User: The target is a SPOR domain-containing protein from unclassified Flavobacteriales, and the binder is a nanobody, each numbered sequentially.

Target: MRLIIISSVLLFNFLAISQENHTYVYYHNQRIDTLISQYQVLRKNEKISVFRILLSSNESPEKIQKIKKNYLNYYPLEIVEEIFEPPYFKAVTGAYLDKKNADKKKEEIKKKFKSCFVFQEDISIETFKQHHD

Starting nanobody: EVQLLESGGGLVQPGGSLRLSCAASGRIYRIYNMAWFRQAPGKERELVSEIFRLGNTDYADSVKGRFTISRDNSKNTLYLQMNSLKPEDTAVYYCNAKVQTEGGIGDYWGQGTLVTVSS

All structures and binding effects here are computed estimates that only experiments could confirm.

What do Phe52→Tyr and Thr101→Val do to the nanobody?

Reply: They are predicted to weaken binding. In CDR2, Phe52 rests against the target's Phe51, Lys99, Val118, Phe119 and Gln120, while Thr101 in CDR3 only grazes target Tyr88. An added hydroxyl may suit Phe52's largely nonpolar site poorly, but the mutant has no reliable pose to check.

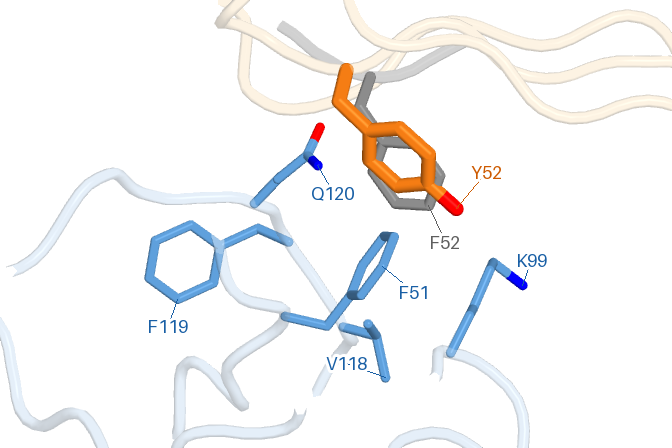
Phe52→Tyr near target Phe51, Val118 and Phe119, with the old side chain gray, the new one orange and target residues blue. Each close-up shows one of several predicted models, with close polar atoms joined by dashes; the text counts only contacts that most of the models share.

User: How about Glu50→Gly with Lys98→Tyr?

Reply: This mutant comes out far behind in the prediction. Glu50 in CDR2 forms a salt bridge with target Lys99, which glycine cannot make, and Lys98 in CDR3 lies against target Phe117. The mutant's placement is uncertain, and either mutation could be responsible.

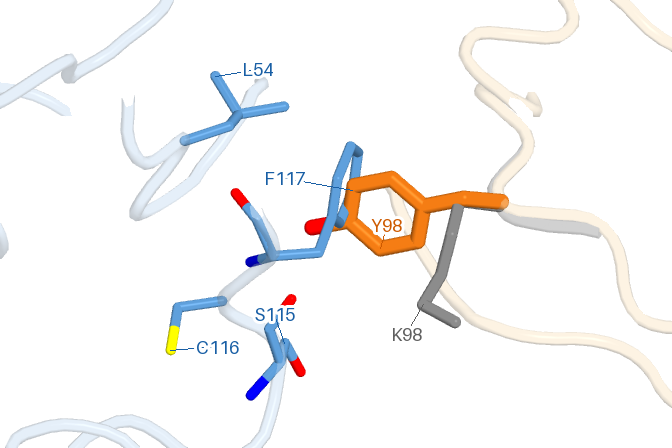
Lys98→Tyr, overlaid on the parent pose, near target Cys116 and Phe117.

User: And Tyr32→Arg with Phe52→Trp?

Reply: The pair is computed to be strongly unfavorable. Tyr32 in CDR1 sits on the target's Leu54, Phe117 and Phe119. Arginine would bring charge to that hydrophobic patch, and tryptophan might crowd Phe52's site, though no dependable pose confirms either idea.

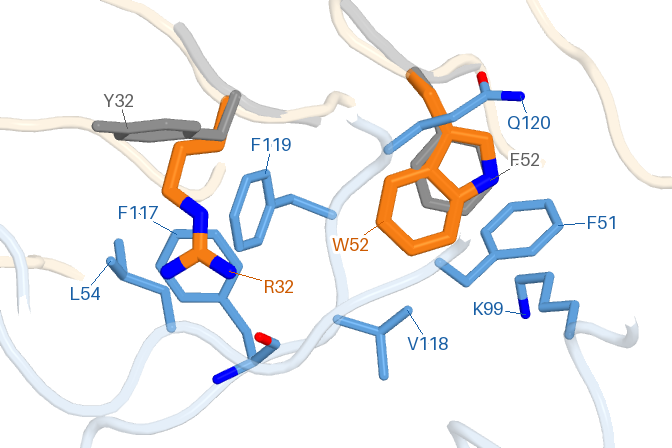
Tyr32→Arg and Phe52→Trp, overlaid on the parent pose, near target Phe51, Phe117 and Phe119.

User: What happens with Lys98→Met and Ile105→Arg?

Reply: The mutant scores far below the parent sequence. Both CDR3 residues touch target Phe117 in the parent, and Ile105 also meets target Leu54 and Ser57. A long, charged arginine seems a poor substitute there, but the new contacts are unresolved.

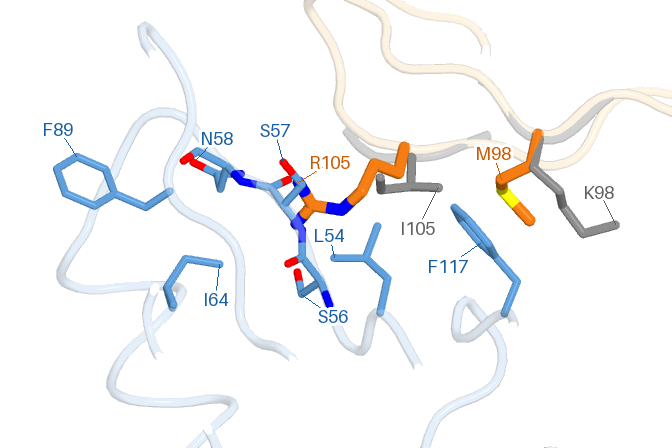
Lys98→Met and Ile105→Arg, overlaid on the parent pose, near target Leu54, Ser57 and Phe117.

User: What about Asn56→His and Gln100→Tyr?

Reply: Binding is predicted to weaken. Asn56 in CDR2 leans on target Gln120, while Gln100 in CDR3 hydrogen-bonds to target Ser57 and touches Tyr88. A bulky ring may not reproduce the glutamine's bond, although the modelled complex is too uncertain to tell.

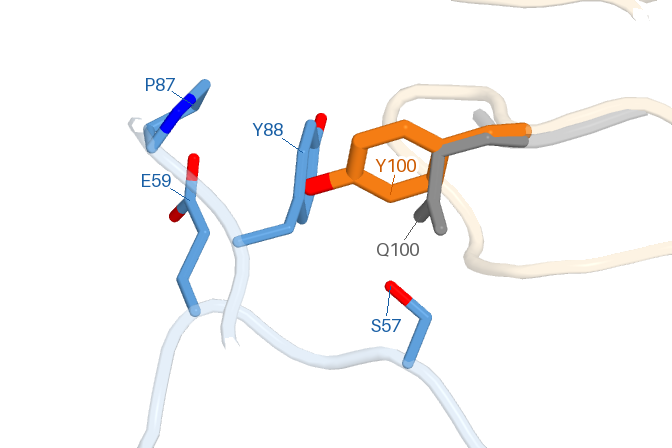
Gln100→Tyr, overlaid on the parent pose, near target Ser57 and Tyr88.

User: How do Lys98→Arg and Thr101→Gly fare?

Reply: They come out behind in the prediction, with no settled pose. Arginine keeps the positive charge beside target Phe117, and Thr101 has little contact to lose, so the contacts don't explain this. Glycine might loosen CDR3.

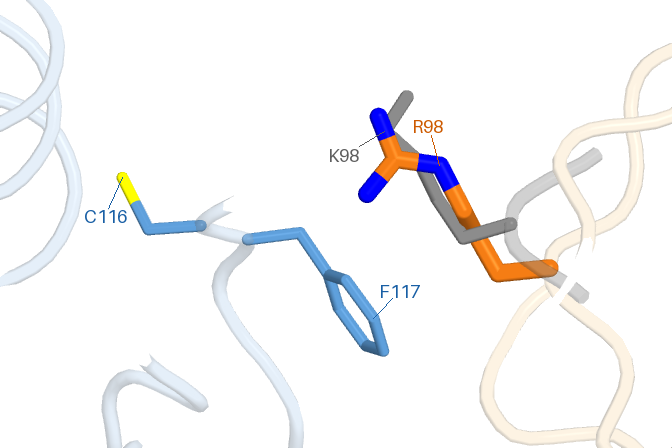
Lys98→Arg near target Cys116 and Phe117.

User: Suppose Tyr32→Asn, Phe52→Tyr and Ile105→Leu come together?

Reply: That mutant scores well below the parent sequence and cannot be placed reliably. All three positions cover the target's hydrophobic strand residues. Asparagine gives up the ring on target Phe117 and Phe119, a plausible cost, but the other mutations may contribute.

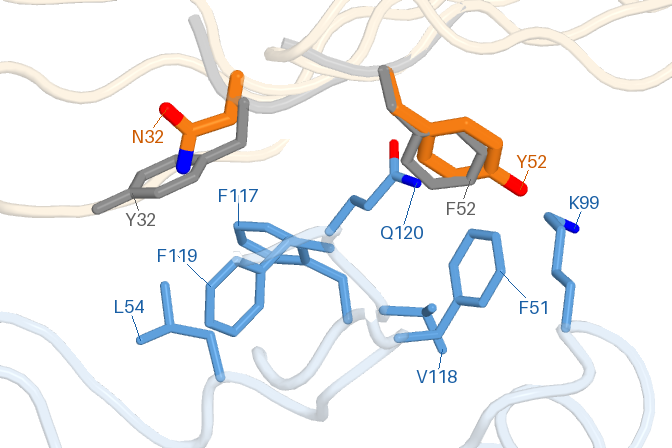
Tyr32→Asn and Phe52→Tyr, overlaid on the parent pose, near target Phe51, Phe117 and Phe119.

User: And Phe52→Asp with Lys98→Asp?

Reply: These are predicted to weaken binding sharply. Short carboxylates replace side chains that lie against target Phe51, Phe119 and Phe117. No trustworthy pose emerges, but lost packing and the cost of burying charge are likely reasons.

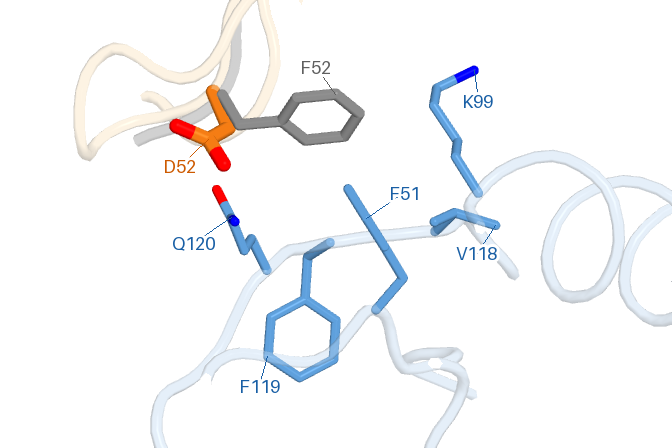
Phe52→Asp, overlaid on the parent pose, near target Phe51, Lys99 and Phe119.

User: What do Arg53→Trp, Leu54→Arg and Asp107→Glu do?

Reply: They are predicted to strengthen binding, and this mutant becomes the parent sequence. In CDR2, the nanobody's Leu54 touches target Gln120 and Glu121, whereas Arg54 forms a salt bridge with target Asp122. In CDR3, Asp107 has no stable contact, but the longer Glu107 pairs with target Lys110. Neither residue at position 53 engages steadily.

Elsewhere, the nanobody's Tyr32 gains a hydrogen bond to target Lys90, while its Asn33 loses one to the Val118 backbone and its Asp58 loses a salt bridge to Lys99. The new charge pairs plausibly outweigh those losses, though no mutation is isolated.

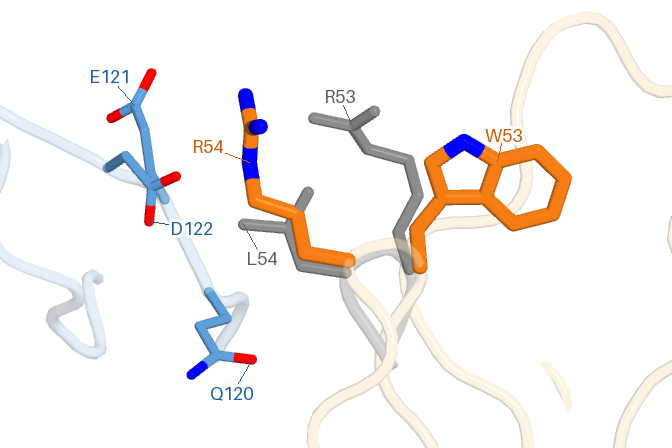
Leu54→Arg and Arg53→Trp with target Gln120, Glu121 and Asp122.

User: How about Asn56→Ile, Ile105→Gly and Gly106→Met?

Reply: This set is computed to be highly unfavorable. Ile56 keeps the contact with target Gln120, and Met106, like the glycine, only brushes target Phe117. Gly105 makes a backbone hydrogen bond to target Ser57 but gives up the isoleucine's packing on Leu54, Ser115 and Phe117, which may be the main cost. The nanobody's Tyr32 also loses its bond to Lys90, and its Glu102 approaches the like-charged target Glu59.

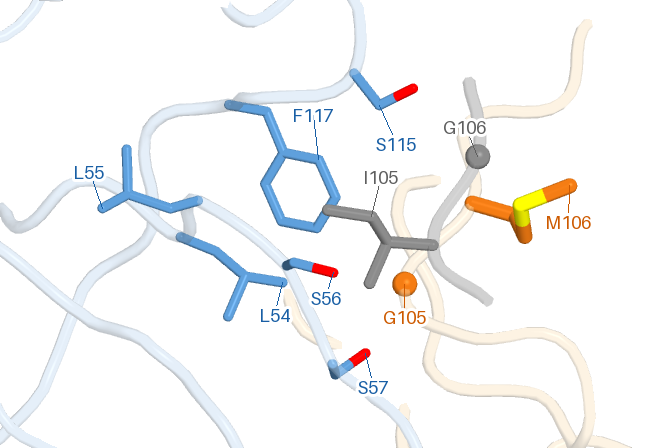
Ile105→Gly and Gly106→Met near target Leu54, Ser57 and Phe117.

User: What about Lys98→Arg, Thr101→Ala and Gly106→Ile?

Reply: The mutant falls far behind in the prediction, and its pose is unreliable. Lys98 rests on target Phe117, but the other two residues hardly meet the target, so contacts explain little. Replacing glycine with a branched residue could strain CDR3.

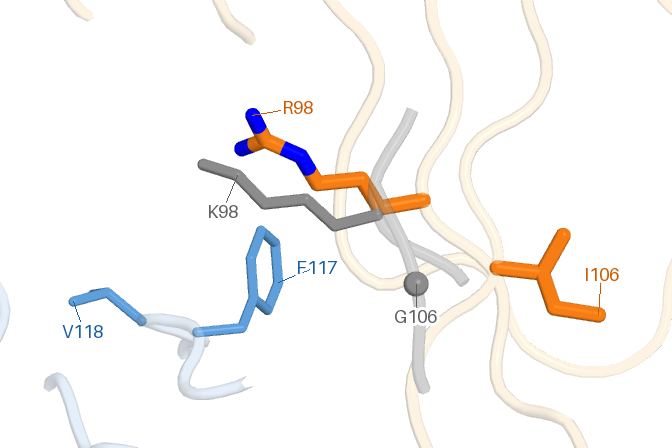
Lys98→Arg and Gly106→Ile near target Phe117 and Val118.

User: And Tyr32→Asn with Glu50→Tyr?

Reply: A large loss of binding is predicted. Tyr32 combines hydrophobic packing with its bond to target Lys90, and Glu50 pairs with target Lys99. The mutant has no clear pose, but removing both the ring and the charge probably undermines these contacts.

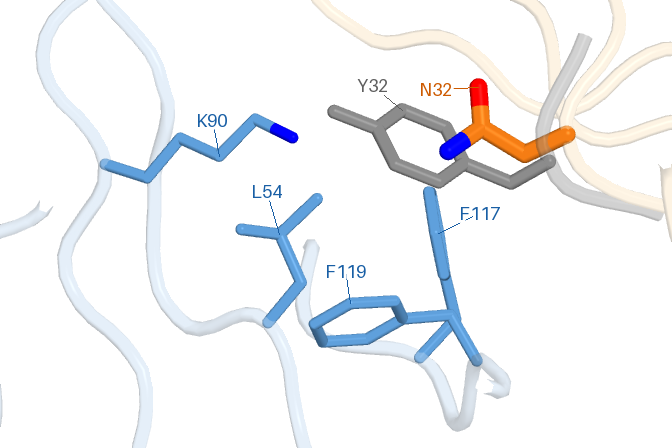
Tyr32→Asn, overlaid on the parent pose, near target Leu54, Lys90, Phe117 and Phe119.

User: What happens with Arg30→His and Arg54→His?

Reply: They score far below the parent sequence. Arg30 in CDR1 forms a salt bridge with target Glu85, as Arg54 does with target Asp122. Histidine is shorter and mostly neutral, so it would likely sustain neither, though the mutant's contacts are uncertain.

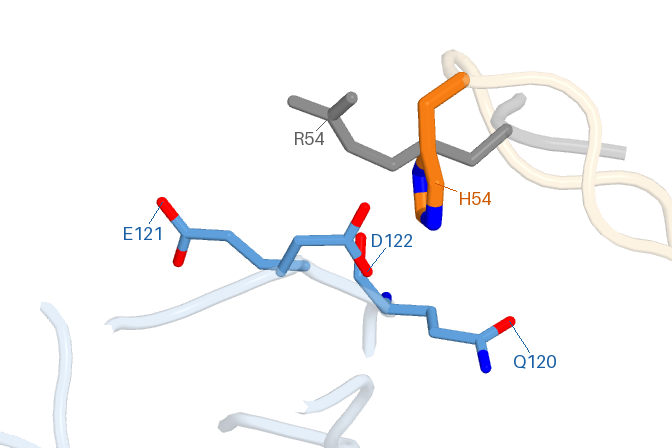
Arg54→His near target Gln120, Glu121 and Asp122.

User: How do Asp58→Tyr and Gly104→Asp fare?

Reply: They come out far ahead in the prediction and are carried into the parent sequence. Gly104 in CDR3 only skims target Ser57, but Asp104 hydrogen-bonds to the target's Ser56, Asn58 and Ser57 backbone and forms a salt bridge with Lys63. The nanobody's Gln100 and Gly103 add bonds to the same stretch, and its Asn33 regains the Val118 bond.

In CDR2, Asp58 scarcely touches target Lys99, and Tyr58 has no consistent contact. The contacts thus point to a carboxylate settling among hydrogen-bond donors, although Asp104 is not tested alone.

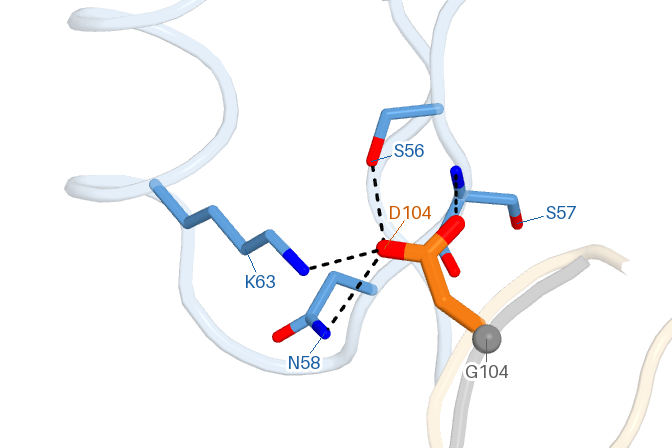
Gly104→Asp with target Ser56, Ser57, Asn58 and Lys63.

User: What about Asn33→Met and Ile105→Thr?

Reply: This pair is computed to be very unfavorable, with no convincing pose. Methionine cannot make the side-chain hydrogen bond from Asn33 in CDR1 to the target's Val118 backbone. Threonine offers less nonpolar surface than Ile105 to target Leu54 and Phe117. Either could matter.

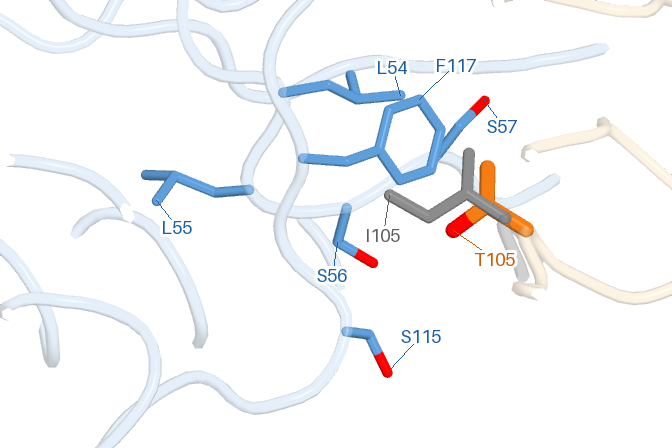
Ile105→Thr near target Leu54, Ser56 and Phe117.

User: And Lys98→Tyr with Thr101→Glu?

Reply: These are predicted to strengthen binding, and both are kept. Tyr98 preserves the packing on target Phe117 and adds a hydrogen bond to target Lys110, while Glu101 loses the threonine's faint touch on Tyr88. The pose shifts: the nanobody's Arg30 trades its Glu85 salt bridge for contacts with target Pro86 and Tyr88, and its Tyr32 leaves target Leu54 and bonds to Ser57.

Lys98→Tyr also appears in the much lower-scoring mutant with Glu50→Gly, so that result may reflect the glycine or the different parent sequence.

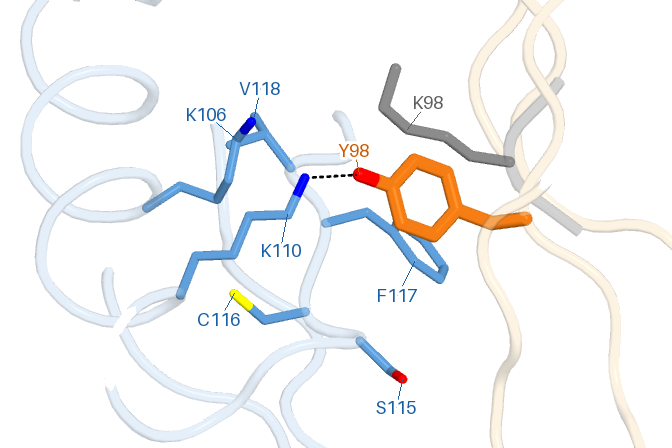
Lys98→Tyr near target Lys110 and Phe117.

User: Which design is best overall, and what does this target want?

Reply: The last mutant is best, scoring far above the start with a confidently predicted interface. It carries Arg53→Trp, Leu54→Arg, Asp58→Tyr, Lys98→Tyr, Thr101→Glu, Gly104→Asp and Asp107→Glu.

Final nanobody: EVQLLESGGGLVQPGGSLRLSCAASGRIYRIYNMAWFRQAPGKERELVSEIFWRGNTYYADSVKGRFTISRDNSKNTLYLQMNSLKPEDTAVYYCNAYVQEEGDIGEYWGQGTLVTVSS

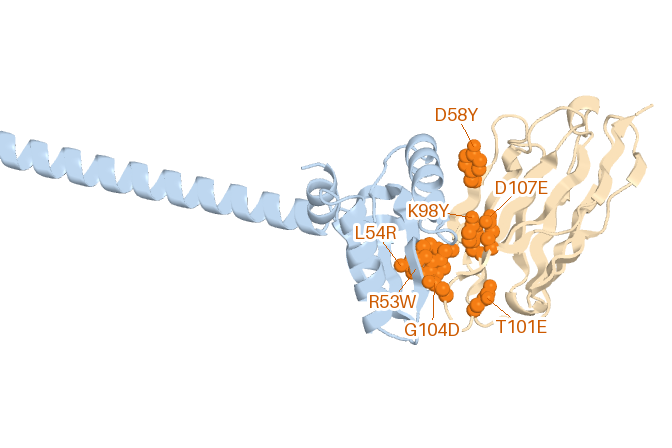
The final complex, with the target pale blue, the nanobody pale orange and side chains that differ from the start as orange spheres.

The predictions favor aromatic and hydrophobic cover for the target's strands. The nanobody's Phe52 sits against Phe51, Val118 and Phe119, while its Tyr32, Tyr98 and Ile105 gather around Phe117. Its Trp53, initially without steady contact, ends up on target Leu54, Phe117 and Phe119.

Around that core, they favor matched charges and hydrogen bonds. The nanobody's Arg54 now pairs with target Glu85 and Glu121, and its Glu107 with Lys110. Its Asp104 and Gln100 bond to the target's Ser56–Ser57 stretch, and its Asn33 to the Val118 backbone.

They disfavor mutants that replace the nanobody's Tyr32, Phe52 or Ile105, especially with small or charged residues, or that remove its Glu50 or both Arg30 and Arg54. Because every mutant combines mutations, these preferences for individual positions remain inferences.